Improving a small helical binder against a bacterial integrase domain, one trial at a time

The target is an integrase catalytic domain-containing protein from Bacteria, and the sequence used here may be only one domain of it. Integrases are best known for joining one piece of DNA to another. The binder is a small helical protein of 89 residues.

Target sequence: METRLTVGHWEGDLINGAHGTGNLATEVERCTRFTLVGHTKTKEAPEVTRKMCALFKTLPPKARLSTTLDNGKEFAHHEDLALGAGIDVFFAHPYHSWERGTNENTNGLIRRLYPKKSSFAGIGKAELKRIDVFLNDRPRKCLGWSTPREKMTAFLGYAP

Starting binder sequence: MSIEEKTIKKVKKIMKEVPKLEKKYGKKGFLPIYFKKLKEKYREFWIVLDEAEEEAEEEGIEFSEDFEKFKLELGDEFYDKLKKAEKKI

Predicted complex (target, then binder):
């Protein structure tokens, strides 16, 4: 029997800011919608990988079992991600965007904070915290109006 | 009435309840009840905003910059009140 509530399976993405202003690296957990967000200056695979490893390392191994990425060049160092974060890395099949539907929902919410072509140049710790609160402390209809942080807290036994 | 105008009215009605909750339950001895009721209003606030966003998407309407700022500023303010109440427990 496959569990539909098994925590630990993520979808990863890179959201671009206005030209030359950086990106948001995101990892969204499929069951809880809990989201890890970091800022990168470039789309270079080593930087994106390092950021995603750092994000996953804030969680215990039981909460980081796999992530699914698209085939973007920014994920070319996926073996380093797998090793560094201790996580299985999968790739969505080409043209099968439905395999990553959780990212579409979360990207939509991020775009309400940062419309397309917004500058990411000013995104530091305070801005990342605001994004974290906006995504993780917002009641979600799909979670029965619980928040992603509440759902992940129930799994972890402590608030991440 | 526009989606924005309807939503602003609903949100303001919710926000008017916050001082009443603080007056009634914001005292030592009642802080856990205050926090719980404040959390319920925080949930109501986001339900109203999410429904407005769904309606706007279905109708192909984009919200004004003033309304987007309003949502973010009130959301931050409400969250700050919630966290302050939690710390007092």

The site on the target combines helix and loop surface. Its greasy part includes Leu113, Ile131, Val133, Phe134, Pro139 and Trp145. Around these lie basic residues, Arg112, Arg130, Arg138 and Lys141, and acidic ones, Asp137 and Glu150. The binder meets this surface with its second and third helices. On helix 2, Lys39 pairs with target Glu150, Glu53 with Arg112 and Arg138, and Glu54 with Lys141, while Tyr42, Arg43, Trp46 and Ile47 lie near Asp137, Pro139 and Trp145. On helix 3, Leu72 touches Leu113 and Phe134, Asp76 pairs with Arg130, and Tyr79 meets Val133 and Asp137.

No binding was measured: the structures and the outcomes below are all computed. Each trial changes the parent sequence, which is the best design up to that point.

Trial 1 is K6R/G75A, with one replacement on helix 1 and one on helix 3. The model rates the result more likely to bind, so it becomes the parent sequence. Neither position touches the target before or after, and the only recorded shift is that binder Arg43 no longer rests against Pro139. The contacts therefore don't explain the gain. Alanine generally suits a helix better than glycine, so a steadier helix 3 is one possible reason, but the two replacements are not separated.

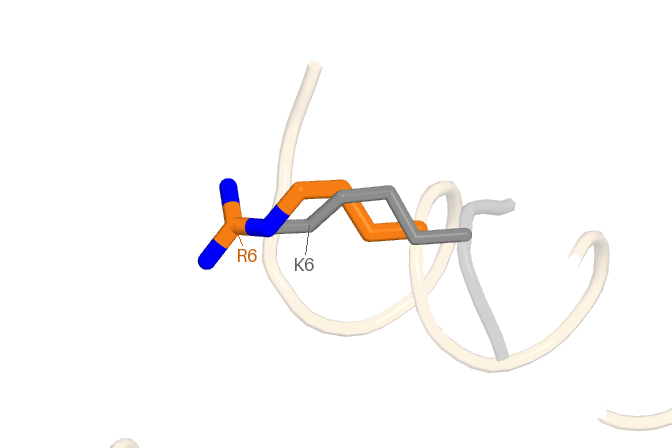
Close-up of K6R, with the old side chain in gray and the new one in orange; no target residue (blue) is close enough to be drawn. The close-ups each come from a single predicted structure, whose polar contacts are dashed; only those that persist from model to model count as bonds in the text.

Trial 2 combines K39F/E54D/Y79N, two replacements on helix 2 and one on helix 3. The variant is expected to be a far weaker binder, and the parent sequence stays. In the parent, Lys39 pairs with target Glu150, Glu54 pairs with Lys141, and Tyr79 lies against Val133 and hydrogen-bonds to Asp137. The model can't settle on a placement for the variant, so its new contacts can't be read. Phenylalanine has no charge to offer Glu150, which may contribute, but the blame can't be divided among the three.

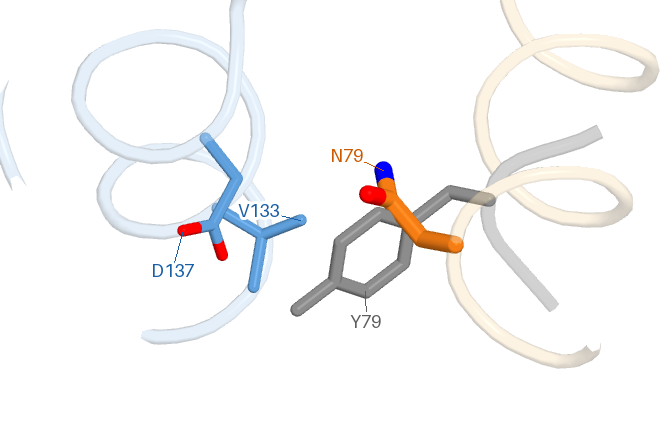
Close-up of Y79N, with target residues Val133 and Asp137.

Trial 3 tests K39E alone, on helix 2. By the model, this makes the binder less likely to bind, and the replacement is not kept. Lysine at this position forms a salt bridge with target Glu150; glutamate puts a second negative charge close to it. Arg43 now pairs with Glu150 and regains its contact with Pro139, but this doesn't rescue the prediction. Repulsion between like charges is the likely reason.

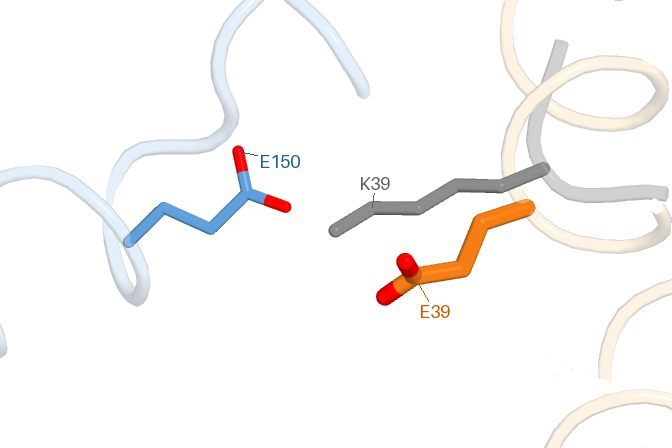
Close-up of K39E, with target residue Glu150.

Trial 4 brings together E53M/E68D/L72Q. The replacements are expected to hurt badly, and the parent sequence is unchanged. Before them, Glu53 on helix 2 and Glu68 on helix 3 both form salt bridges with target Arg112, and Leu72 on helix 3 sits against Leu113 and Phe134. Afterward no reliable placement emerges. Polar glutamine is a poor match for that greasy pair, which may be part of the reason, though nothing here isolates it.

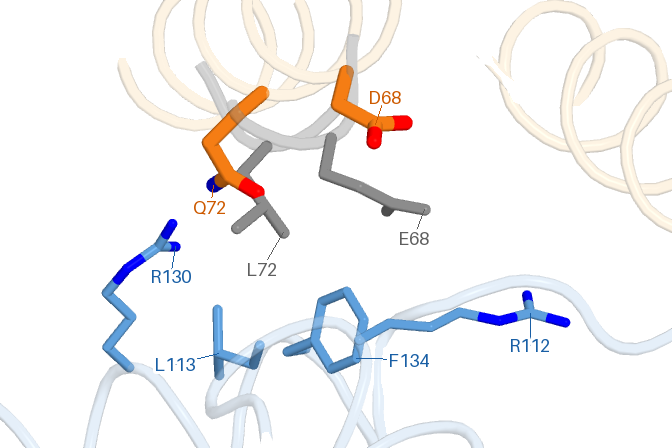
Close-up of L72Q and E68D, with target residues Arg112, Leu113, Arg130 and Phe134.

Trial 5 is E54M/L72F. The modelled interaction gets much weaker, and the parent sequence stays. Met54 hardly reaches target Lys141, with which Glu54 had a salt bridge. Phe72 keeps Leu113 and Phe134 and adds Arg112, and Trp46 gains Phe134, while Tyr42 loses Pro139. More contact at position 72 thus doesn't bring a better prediction. The bulkier ring may fit less well than leucine, but the change at 54 could matter too.

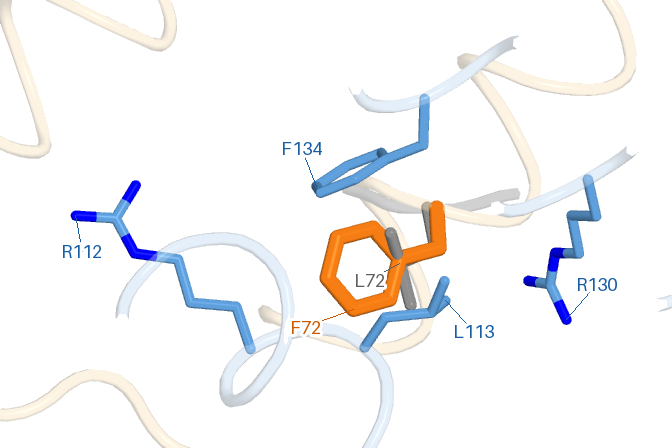
Close-up of L72F, with target residues Arg112, Leu113, Arg130 and Phe134.

Trial 6 makes the single replacement D50R on helix 2. The model makes this variant far less likely to bind, and it is set aside. Asp50 forms a salt bridge with target Arg138 and lies against Trp145. With arginine there, the model finds no dependable placement. The probable reason is charge: a positive side chain now faces a positive one.

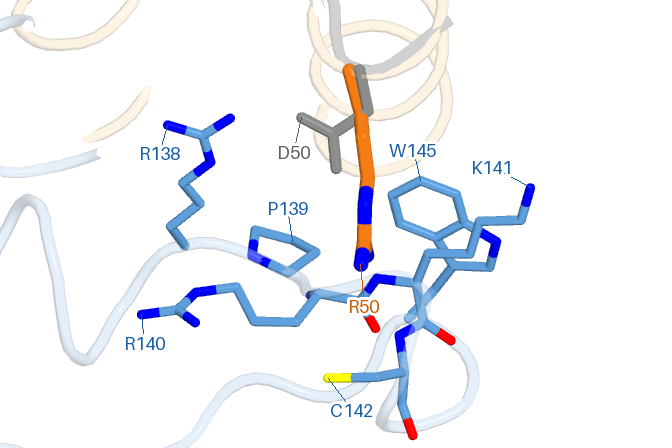
Close-up of D50R, laid onto the earlier design's pose, with target residues Arg138, Pro139, Arg140, Lys141, Cys142 and Trp145.

Trial 7 is W46Y, again on helix 2. This variant is expected to be a stronger binder, and it becomes the parent sequence. Tryptophan and tyrosine both lie against target Arg138 and Pro139, so the contact list doesn't explain the gain. Tyrosine keeps an aromatic face while being smaller and more polar, which may suit this mixed surface better.

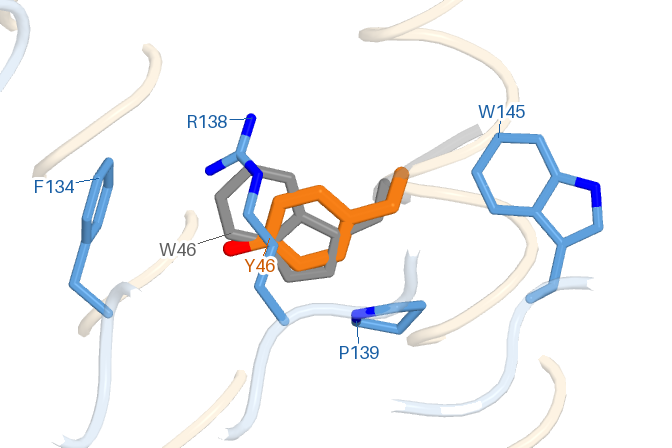
Close-up of W46Y, with target residues Phe134, Arg138, Pro139 and Trp145.

Trial 8 replaces a charge with a ring, E53F, on helix 2. Predicted binding is about the same, and the parent sequence is retained. Glu53 forms a salt bridge with target Arg112; Phe53 rests against that same arginine instead. The lost charge pairing and the new ring contact may roughly cancel.

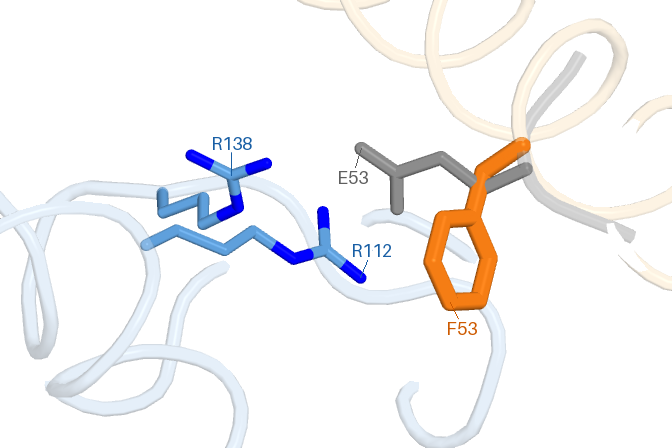
Close-up of E53F, with target residues Arg112 and Arg138.

Trial 9 is Y42R on helix 2. It is expected to hurt binding severely, so the parent sequence stands. Tyr42 hydrogen-bonds to the backbone of target Asp137 and touches Pro139. Arg42 keeps Pro139 and gains a salt bridge with Glu150, but loses the Asp137 bond. The whole pose also shifts: Asp50 pairs with Arg138 and Tyr79 reaches Lys129, while Glu54 loses Lys141 and Tyr79 loses its hydrogen bond to Asp137. The new salt bridge apparently doesn't repay what the tyrosine supplied.

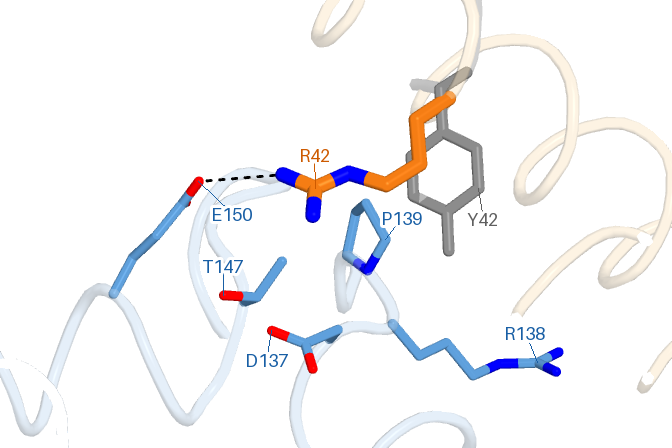
Close-up of Y42R, with target residues Asp137, Arg138, Pro139, Thr147 and Glu150.

Trial 10 is K71A on helix 3. The model sees essentially no change, and the replacement is not carried forward. Neither side chain holds a lasting contact with the target, though Arg43 regains Pro139. A position away from the interface would be expected to matter little.

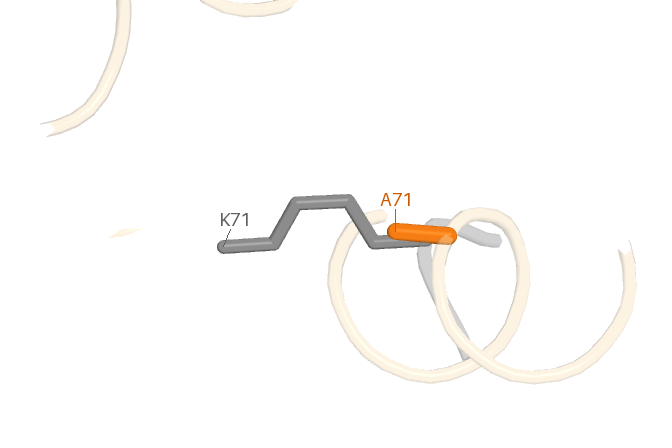
Close-up of K71A; no target residue is close enough to be drawn.

Trial 11 combines E54Q/L72F/Y79F. The variant comes out as a weaker binder in the model, and the parent sequence remains. Gln54 has only slight contact with target Lys141, losing the salt bridge. Phe72 touches Leu113 as well as Phe134. Phe79 still lies against Val133 and Asp137 but can't make the tyrosine's hydrogen bond to Asp137. The loss of polar pairing is a plausible reason, but the trial doesn't show which replacement costs most.

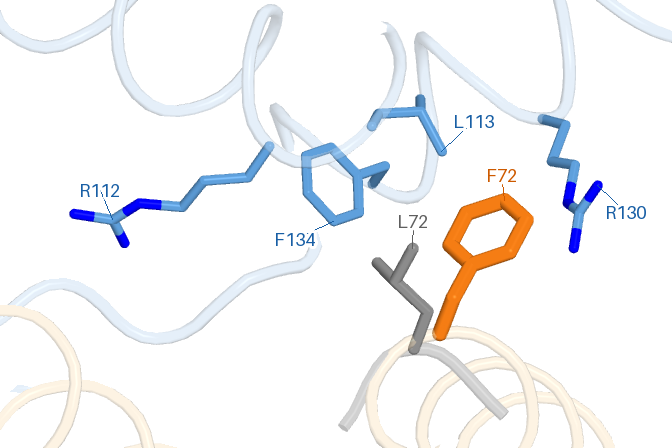
Close-up of L72F, with target residues Arg112, Leu113, Arg130 and Phe134.

Trial 12 is E77V on helix 3. Expected binding is level with the parent sequence, which is kept. Neither glutamate nor valine touches the target here, which fits the flat result.

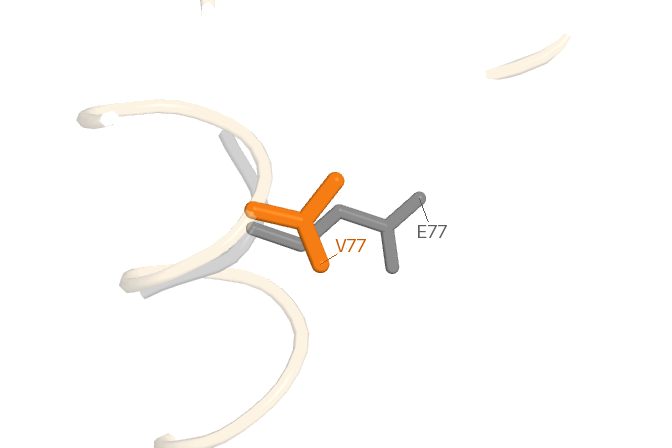
Close-up of E77V; no target residue is close enough to be drawn.

Trial 13 pairs Y46L/E53Q on helix 2. Together they are predicted to weaken binding greatly, and neither is kept. Tyr46 lies against target Arg138 and Pro139, and Glu53 pairs with Arg112. The variant has no trustworthy placement. Leucine lacks an aromatic ring and glutamine lacks a charge; either loss may contribute.

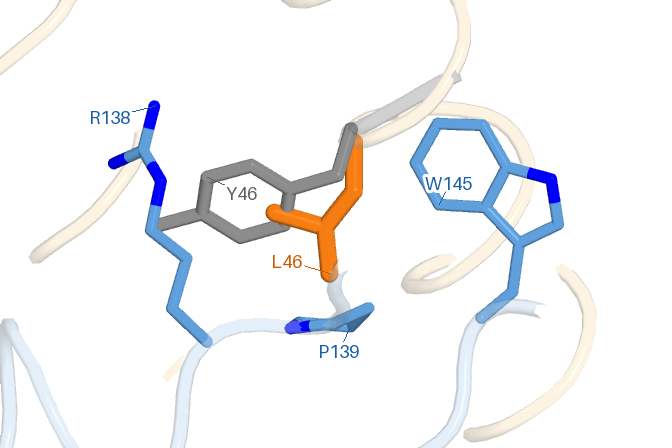
Close-up of Y46L, laid onto the earlier design's pose, with target residues Arg138, Pro139 and Trp145.

Trial 14 is R43M/Y79R, one replacement on each of the two contacting helices. By the model, the pair is far less likely to bind, and the parent sequence holds. Met43 still touches target Trp145 but loses arginine's hydrogen bond to that residue's backbone. Arg79 keeps Val133 but loses all contact with Asp137. Losing polar contacts at both places is the likely reason, with the shares unknown.

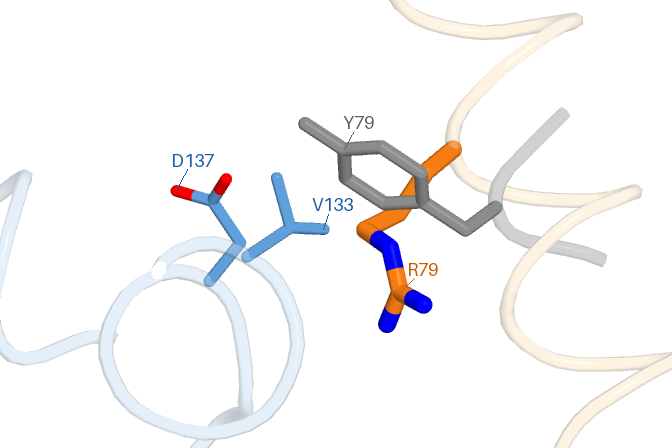
Close-up of Y79R, with target residues Val133 and Asp137.

Trial 15 makes three replacements on helix 3, E68G/D76T/A85V. The modelled interaction gets far stronger, and this variant becomes the parent sequence. Thr76 lies against target Arg130 in place of aspartate's salt bridge, Gly68 only grazes Leu113, and position 85 touches nothing in either version. The pose shifts: Tyr42 now contacts Asp137, and Tyr46 and Leu49 reach Phe134. In exchange, Asp50 leaves Trp145, Glu54 loses Lys141, and Tyr79 loses its hydrogen bond to Asp137. Fuller contact around greasy Phe134 may explain the gain, but no single replacement can be credited.

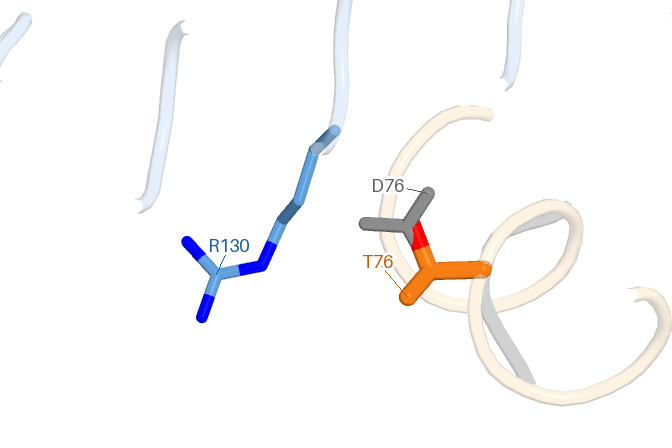
Close-up of D76T, with the old binder laid onto the new pose and target residue Arg130.

Trial 16 is L72Y alone, on helix 3. It is expected to be a much weaker binder, and the parent sequence stays. Leu72 touches target Leu113, Arg130, Ile131 and Phe134. Tyr72 keeps Leu113 and hydrogen-bonds to Arg130, but loses Ile131 and Phe134. The pose shifts as well, undoing the contacts of Tyr42 with Asp137 and of Tyr46 and Leu49 with Phe134, although Asp50, Glu54 and Tyr79 recover their earlier ones. A larger, more polar side chain probably suits this greasy pocket less well.

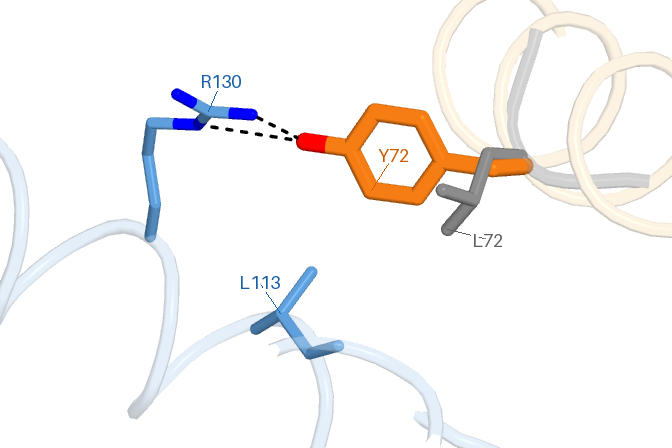
Close-up of L72Y, with the old binder laid onto the new pose and target residues Leu113 and Arg130.

Trial 17 tests Y79N alone, on helix 3. The model expects weaker binding, and the replacement is dropped. Tyr79 lies against target Val133 and Asp137; Asn79 keeps only Val133, and Tyr42 loses its contact with Asp137 too. Asparagine is smaller and has no ring, which likely leaves less surface in contact.

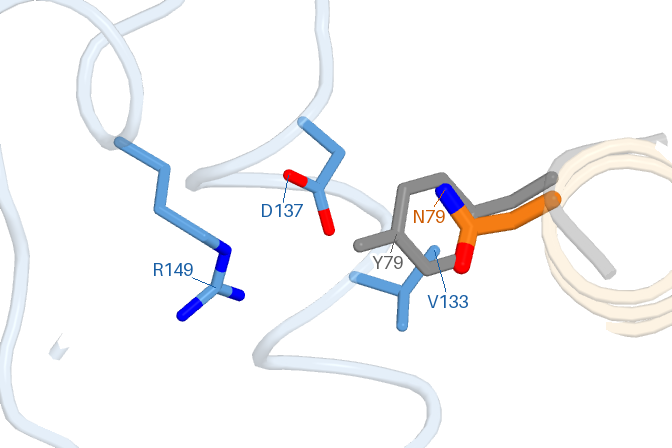
Close-up of Y79N, with target residues Val133, Asp137 and Arg149.

The best design overall is the one from trial 15, which the model rates far more likely to bind than the starting sequence.

Best binder sequence: MSIEERTIKKVKKIMKEVPKLEKKYGKKGFLPIYFKKLKEKYREFYIVLDEAEEEAEEEGIEFSEDFGKFKLELATEFYDKLKKVEKKI

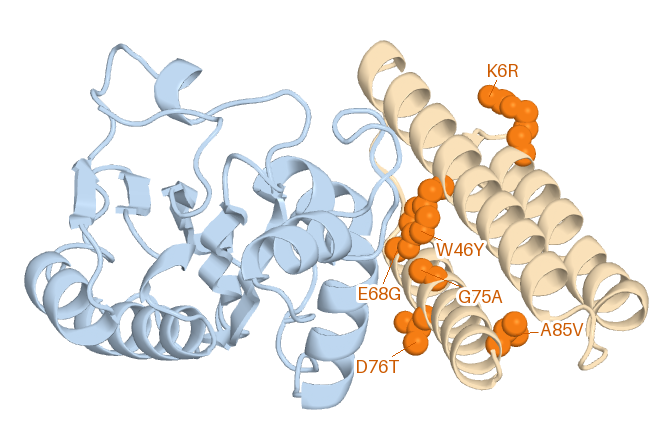
The whole complex, with the target in pale blue, the binder in pale orange, and the side chains that differ from the start as orange spheres.

For this target, the predictions favor a greasy center with matched charges around it. Position 72 calls for leucine against Leu113, Ile131 and Phe134: tyrosine hurts on its own, and phenylalanine and glutamine appear only in weaker combinations. Tyrosine is favored at 42 and 79, beside Asp137, where single replacements by arginine and asparagine, respectively, hurt. An aromatic residue suits 46, with tyrosine ahead of tryptophan; leucine was tried only alongside another change.

Position 50 needs a negative charge facing Arg138, and arginine there should be avoided. Position 39 should not be negative near Glu150, although Lys39 has no listed contact in the best model. Position 53 is more forgiving, since glutamate and phenylalanine score alike near Arg112. Arginine at 43 looks useful beside Trp145, but its replacement was never tested alone. The case for glutamate at 54 is weak, because the best design loses its salt bridge.

Positions 71 and 77 tolerated change, but Lys71 touches Arg112, Leu113 and Phe134 in the best model, so that freedom may no longer hold. The gains from the changes at 68, 76 and 85 remain a shared result.